A histidine on one of the target's strands was the landmark of this site, offering a ring to pack against and nitrogens for hydrogen bonds beside a patch of nonpolar side chains. The target was a DUF1488 family protein from Rhodospirillales, and the binder was a 90-residue minibinder. All structures were computed, and every effect on binding is a prediction drawn from them, not a measurement.

Target sequence: MALTFLNETPVYNPDRETLRMVGIAASGHVVCRVTKPAILACEQVAEASPTQLLEIFSRHRDLFEKTAQQKYLTGGQQPDGSILIGS

Starting binder: NVLYYNDDDDKVSPKTLIKLSVKAIRQFKAKGKDAKAAARKLANHVVKHIPDYDELEKVVDELAKEEEDEIIKEFYDLLKKLIERRRAQQ

In silico complex, binder last:
Amino acid sequence: MALTFLNETPVYNPDRETLRMVGIAASGHVVCRVTKPAILACEQVAEASPTQLLEIFSRHRDLFEKTAQQKYLTGGQQPDGSILIGS
Amino acid sequence: NVLYYNDDDDKVSPKTLIKLSVKAIRQFKAKGKDAKAAARKLANHVVKHIPDYDELEKVVDELAKEEEDEIIKEFYDLLKKLIERRRAQQ
Repeated sequence: MALTFLNETPVYNPDRETLRMVGIAASGHVVCRVTKPAILACEQVAEASPTQLLEIFSRHRDLFEKTAQQKYLTGGQQPDGSILIGS
Repeated sequence: NVLYYNDDDDKVSPKTLIKLSVKAIRQFKAKGKDAKAAARKLANHVVKHIPDYDELEKVVDELAKEEEDEIIKEFYDLLKKLIERRRAQQ
């Protein structure tokens, strides 16, 4: 079953340097985090403010949702059940 | 970064979790899958992960007001029943 996401603005955590999006399947919800480096790499920029990171994420959201779905289906979840995209 | 900073990064708000659940149930229904079973599983999931039953009930009442889909209404009714059960066990 595919993860379902809302089209809501994700939550940015400056301490983790991640954007958080939440997906759900019949079995429950999955917290997904996208790292700052992964977002920067989408447009090959060296640095971005939190606002700029949200803008880059928005332009590439489909890629990140597809990546999260692939990790969900292939056992790519972290030990706590979350999905981390990027290194 | 003030817009989205959150000290409790692992928590999901009741409203977000319910909206996600409803969207998933609608997708099951649209695909001809067992949306009633999904609704039951997701209602149990929501009450398991949202310990603030007063806030949870408030959000359910808000979101249920104009809902017309029978299965989504059953989802909301089940949430309220599960909240009542959990309160009685405390």

In the starting model, binder Leu17, His45 and His49 surrounded that histidine, target His29. The binder's first helix lay across the nonpolar patch, while aspartates in the preceding loop paired with target Arg16 and Arg33. Each trial was made from, and compared with, the best design so far, called the template.

Trial 1 made the substitution L42S in the binder's second helix, where the leucine had rested against target Ile24 and Ala26. The modelled interaction got weaker, and the template was kept. The serine found no lasting partner, and new packing elsewhere, including binder Val12 against target His29, did not compensate. A small polar side chain probably left this nonpolar surface poorly covered.

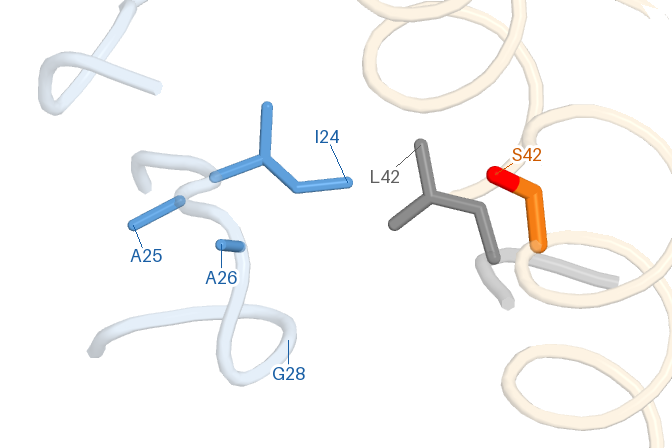
L42S beside target Ile24, Ala25, Ala26 and Gly28, with the old side chain in gray, the new one in orange and target residues in blue. Each close-up shows one of several predicted models, with close polar atoms joined by dashes; a bond that most other predictions lack is treated as absent in the text.

Trial 2 combined L17K, K41Y and H45N. Binder Leu17 had leaned on target His29, Lys41 had grazed target Ala26, and His45 had contacted target Gly28 and His29, hydrogen bonding to the latter's side chain and backbone. The set was predicted to diminish binding greatly and was dropped. The binder could not be placed reliably, so no new contacts could be read. Changing two partners of target His29 at once was a plausible cause, though no substitution was isolated.

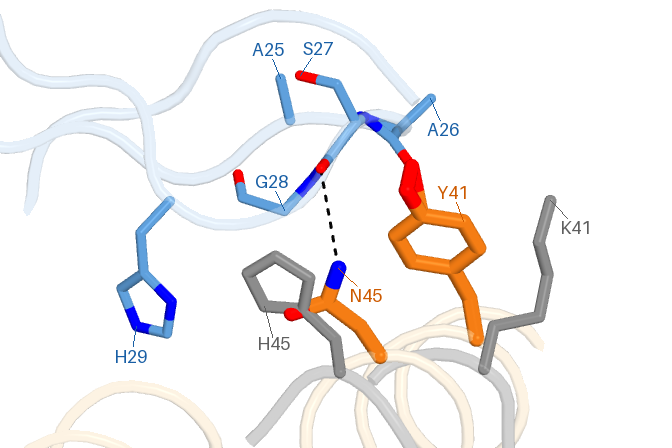
H45N and K41Y with target Ala26, Ser27, Gly28 and His29.

Trial 3 introduced N6H, S21G and K41R at binder positions that had only brushed target Asn13, Ile24 and Ala26, respectively. Predicted binding was essentially unchanged, so the template stayed. Binder His6 and Gly21 made only marginal contact. Binder Arg41 hydrogen bonded to the backbone of target Ala26 while its neighbour Leu42 lost contact with that alanine, perhaps an even trade.

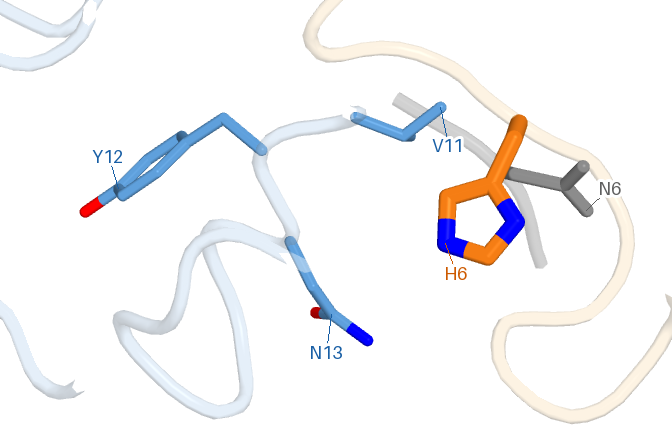
N6H near target Val11, Tyr12 and Asn13.

Trial 4 paired D10E with L20F. In the binder's loop, Asp10 had formed salt bridges with target Arg16 and Arg33, and in its first helix Leu20 had nestled among target Phe5, Leu6, Val22 and Ile24. The modelled interaction became far weaker, and neither substitution was kept. No dependable arrangement of the complex emerged. Because glutamate preserved the charge, the likelier culprit was a rigid ring crowding a space that fitted leucine, although the longer acid could also have contributed.

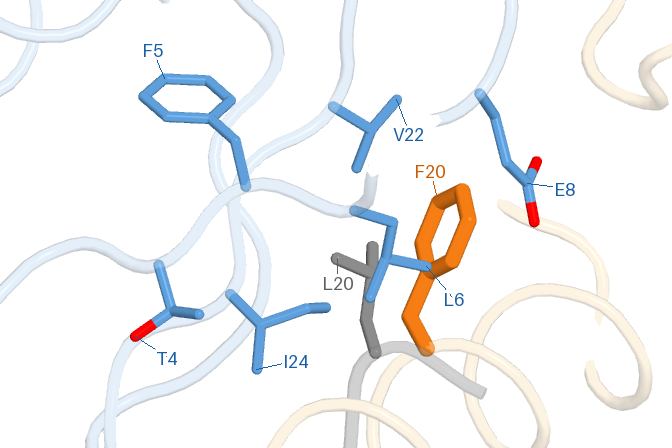
L20F among target Phe5, Leu6, Val22 and Ile24.

Trial 5 tested Y4L alone, replacing a binder loop tyrosine that had skimmed target Tyr12. The modelled interaction held about level, and the template was retained. The leucine made no persistent contact, suggesting that the ring had contributed little in this design.

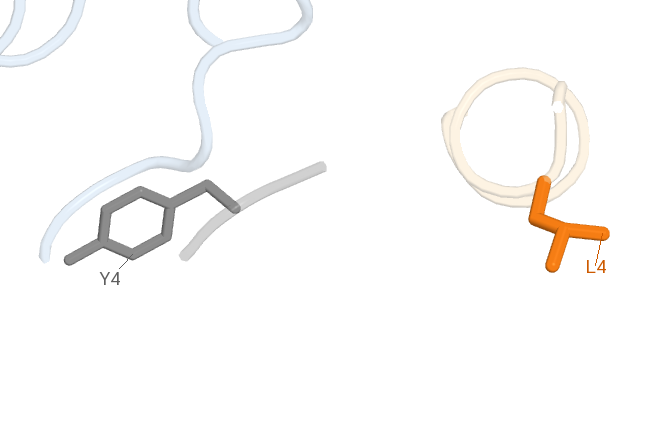
Y4L, with the old binder laid onto the new pose and no target residue near enough to draw.

Trial 6 brought together L17P, F28L and L42H. Binder Leu17 had touched target His29, Phe28 had covered target Met1 and Ala26, and Leu42 had met target Ile24 and Ala26. These substitutions were predicted to diminish binding severely and were discarded. The model gave no trustworthy placement. Proline may have disturbed the first helix, and histidine brought polarity to a nonpolar contact, but the effects could not be separated.

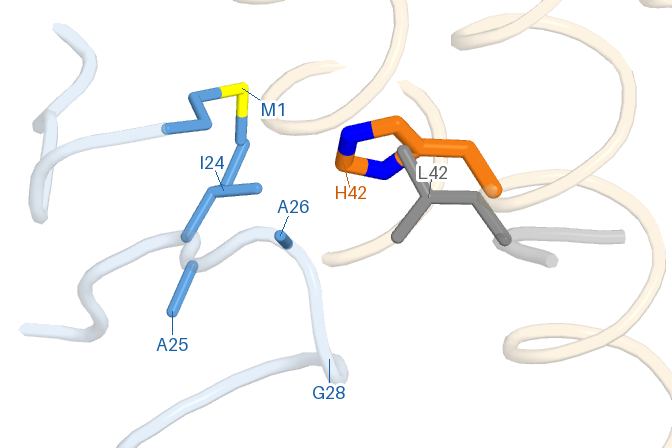
L42H with target Met1, Ile24, Ala25 and Ala26.

Trial 7 comprised D8N, K11D and L42E. Binder Asp8 had lain at the edge of target Arg20, Lys11 had made a backbone hydrogen bond to that arginine, and Leu42 had sat on target Ile24 and Ala26. A much weaker modelled interaction left the template in place. The binding geometry was too uncertain to interpret. Burying a charge at binder position 42 would probably be costly, in keeping with the serine result, though the loop also changed.

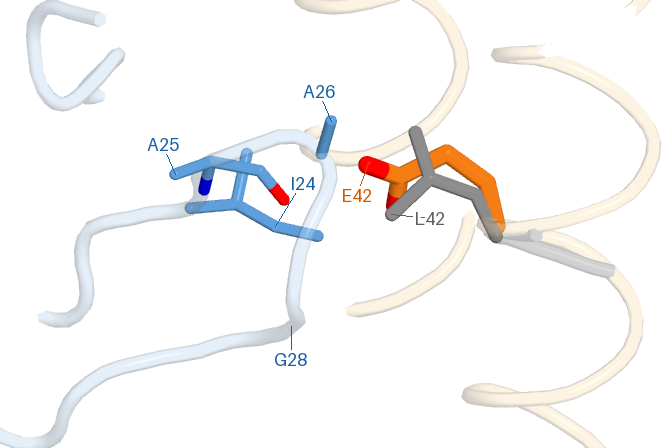
L42E, with the variant laid onto the earlier design's pose, beside target Ile24, Ala25, Ala26 and Gly28.

Trial 8 joined Y5L to K41Y, where binder Tyr5 and Lys41 had made glancing contact with target Asn13 and Ala26, respectively. The pair was predicted to diminish binding and was set aside. Binder Leu5 had no stable partner, Tyr41 hydrogen bonded to the backbone of target Ala26, and binder Leu42 slipped off that alanine. The same exchange at the alanine had accompanied K41R without a net penalty, so it did not readily explain the decline.

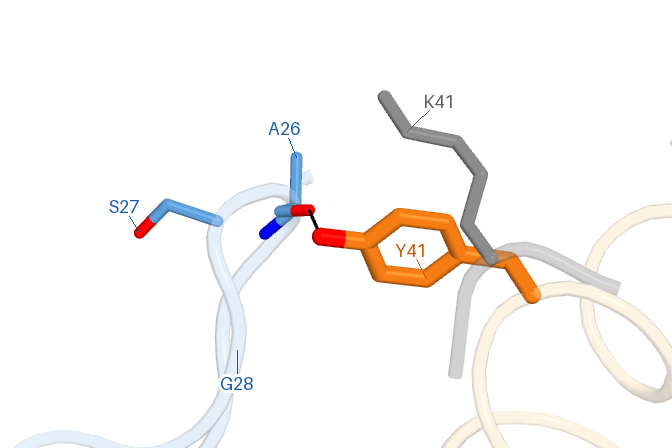
K41Y next to target Ala26, Ser27 and Gly28.

Trial 9 made Q27A in the binder's first helix, where the glutamine had both hydrogen bonded to and rested against target Thr4. The modelled interaction weakened, and the glutamine stayed. Alanine kept neither contact, presumably because its methyl group lacked both the reach and the polar atoms to engage the threonine.

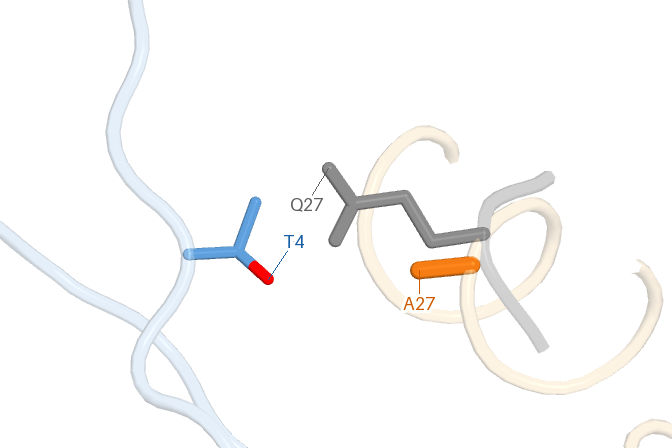
Q27A opposite target Thr4.

Trial 10 made F28Y, adding a hydroxyl to the binder ring that had lain against target Met1 and Ala26. This was predicted to boost binding, and the variant became the template. The tyrosine stayed on target Ala26 but no longer packed against Met1. A hydroxyl might suit a partly exposed rim, but no new hydrogen bond to the target appeared, and the contacts did not explain the gain.

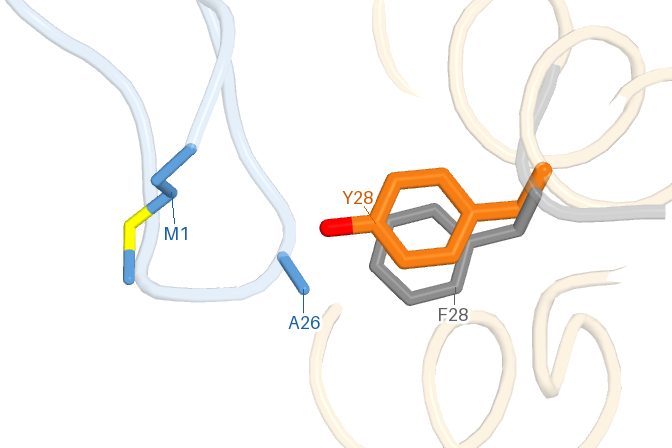
F28Y with target Met1 and Ala26.

Trial 11 combined N1D, L17K and L42R. Binder Asn1 had just reached target Thr51, while Leu17 had packed against target His29 and Leu42 against target Ile24 and Ala26. The modelled interaction got far weaker, so nothing was carried forward. With no credible docking to inspect, the likely explanation was that two nonpolar contact residues had become long cations, which are costly to remove from water.

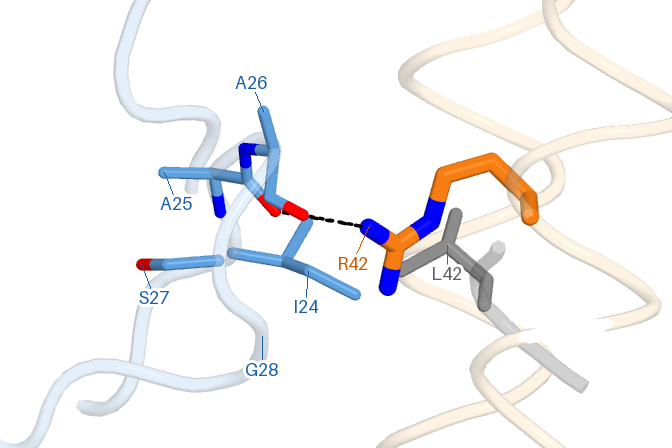
L42R beside target Ile24, Ala25, Ala26 and Ser27.

Trial 12 introduced K11Q, V12P and A24L. In the binder's loop, Lys11 had made its backbone hydrogen bond to target Arg20 and Val12 had touched target Val22; in its first helix, Ala24 had contacted target Thr4. The modelled interaction grew stronger, and all three entered the template. Binder Pro12 spanned target Val22 and His29, and binder Leu24 reached target Ile24 and Ala25. Meanwhile, binder Gln11 only grazed target Arg20, Asp9 lost its salt bridges, and Tyr28 left target Ala26. Broader nonpolar packing probably outweighed those losses, though the credit belonged to the set.

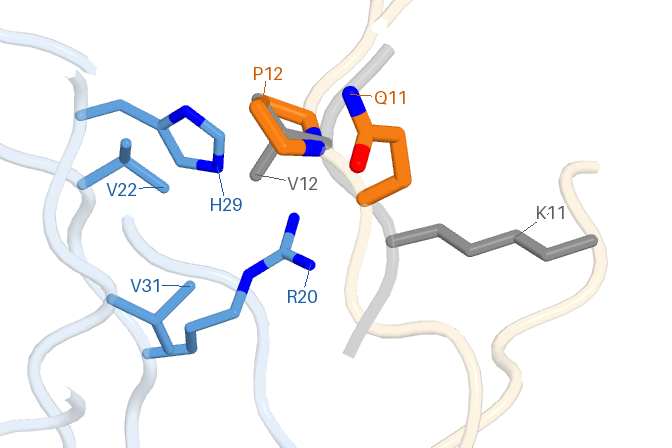
V12P and K11Q with target Arg20, Val22, His29 and Val31.

Trial 13 tested K23I, Q27T and H49N. Binder Lys23 had hydrogen bonded to the backbone of target Phe5, Gln27 had engaged target Thr4, and His49 had leaned on target His29. Together they were predicted to diminish binding sharply, and the template stood. Binder Ile23 met target Thr4 and Leu6, Thr27 lost steady contact, and Asn49 remained on target His29. The binder's amino-terminal loop also gained contacts with target Val11, Tyr12 and Pro14. The added contacts apparently could not replace the hydrogen bonds from the first helix, consistent with Q27A.

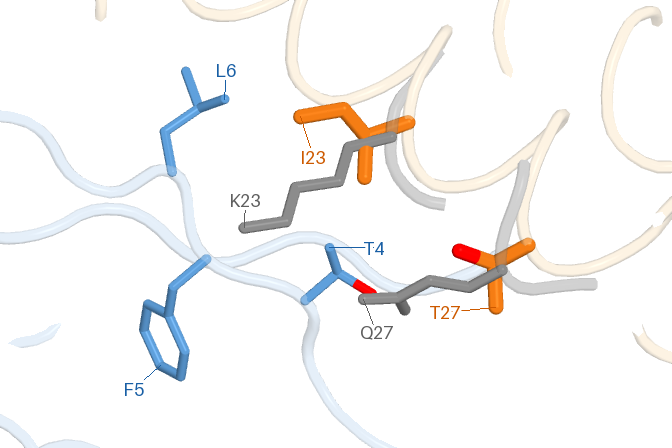
K23I and Q27T along target Thr4, Phe5 and Leu6.

Trial 14 made P12A at the binder proline that had bridged target Val22 and His29. The result was a weaker modelled interaction, and proline was retained. Alanine touched only the valine, although binder Lys33 picked up target Met1. The proline ring likely helped by reaching the histidine, by stiffening the loop, or both.

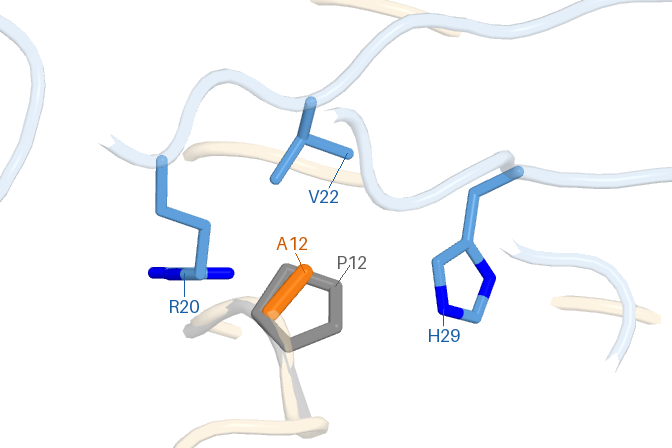
P12A near target Arg20, Val22 and His29.

Trial 15 made D10N, neutralizing a binder aspartate that had paired with target Arg33. Predicted binding hardly moved, and the substitution was not adopted. The asparagine hydrogen bonded to target Arg33 and made a backbone hydrogen bond to target His29. Binder Asp9 regained salt bridges with target Arg16 and Arg33, so the neighbouring acid may have covered for the missing charge.

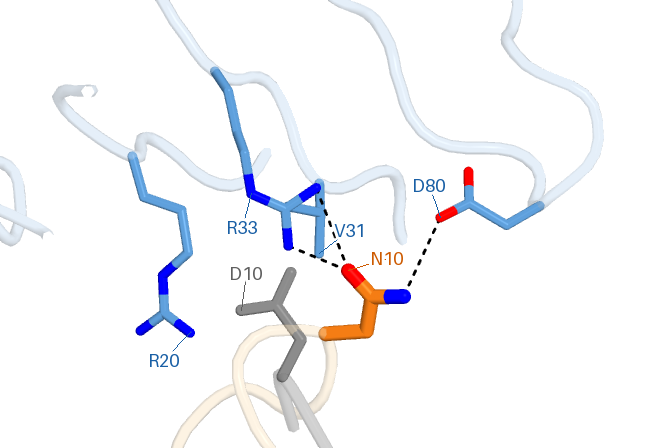
D10N with target Arg20, Val31, Arg33 and Asp80.

Trial 16 paired A38L in the binder's second helix with R86K in its fourth. Neither old residue had held a lasting contact with the target. The pair was predicted to boost binding and passed into the template. Binder Leu38 reached target Ala26, and binder Leu20 added contact with target Gly23, while Lys86 stayed out of the interface. The leucine's longer reach was the more plausible source of the gain, but it was not tested alone.

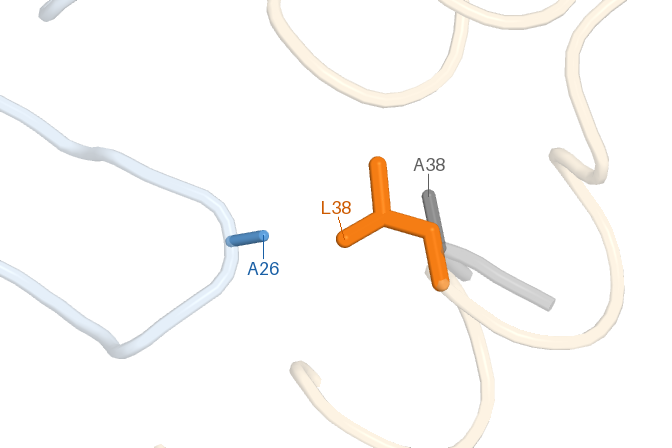
A38L beside target Ala26.

Trial 17 combined Y5L, D9M and S21D. Binder Tyr5 had skimmed target Tyr12, Asn13 and Pro14, Asp9 had made a backbone hydrogen bond to target Arg20, and Ser21 had brushed target Ile24. The modelled interaction weakened greatly, and the set was rejected. Binder Leu5 found no steady partner, Met9 kept the backbone bond, and Asp21 hydrogen bonded to target His29. The binder shifted, gaining polar contacts while its Pro12, Leu24 and Leu38 came away from target His29, Ala25 and Ala26, respectively. A charge beside the nonpolar patch may have driven that shift.

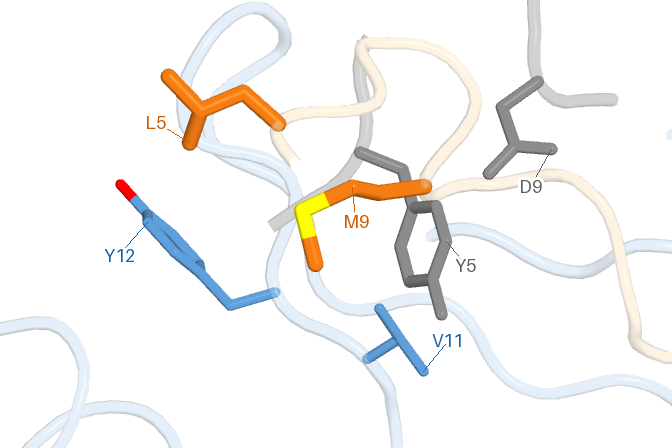
D9M and Y5L, with the old binder laid onto the new pose, near target Val11 and Tyr12.

The best design overall came from trial 16 and carried K11Q, V12P, A24L, F28Y, A38L and R86K. Its modelled interaction was far stronger than that of the starting binder, and its interface was predicted with confidence.

Final binder: NVLYYNDDDDQPSPKTLIKLSVKLIRQYKAKGKDAKALARKLANHVVKHIPDYDELEKVVDELAKEEEDEIIKEFYDLLKKLIERKRAQQ

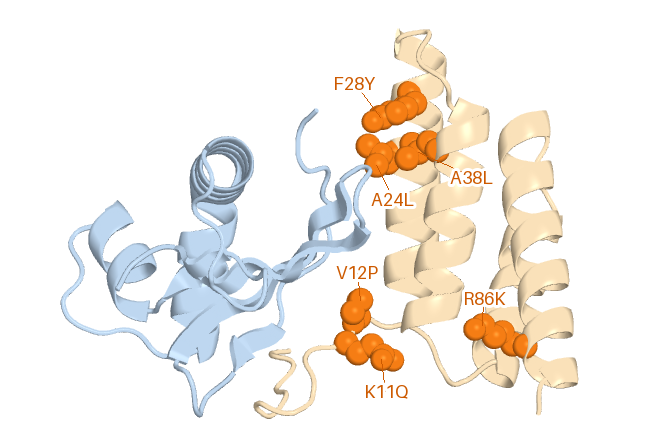
The final complex, with the target in pale blue, the binder in pale orange and side chains that differ from the start as orange spheres.

The predictions favored a binder that covered the target's nonpolar patch with aliphatic side chains: Leu20 at the centre among target Phe5, Leu6, Val22 and Ile24, and binder Leu24, Leu38 and Leu42 along target Ile24 to Ala26. Around target His29, they favored binder Pro12, Leu17, His45 and His49. At the edge, they preferred long polar side chains, with binder Gln27 bonding to target Thr4 and Lys23 to the backbone of target Phe5, and tyrosine over phenylalanine at binder position 28. Single substitutions supported the choices at binder positions 12, 27, 28 and 42, while the rest depended on contacts and grouped changes. Binder positions 4 and 10 each tolerated the one replacement tested there alone. The models argued against polar or charged residues in place of the contact leucines, against shortening the hydrogen-bonding side chains and, less certainly, against an aromatic ring at binder position 20 or a proline at position 17.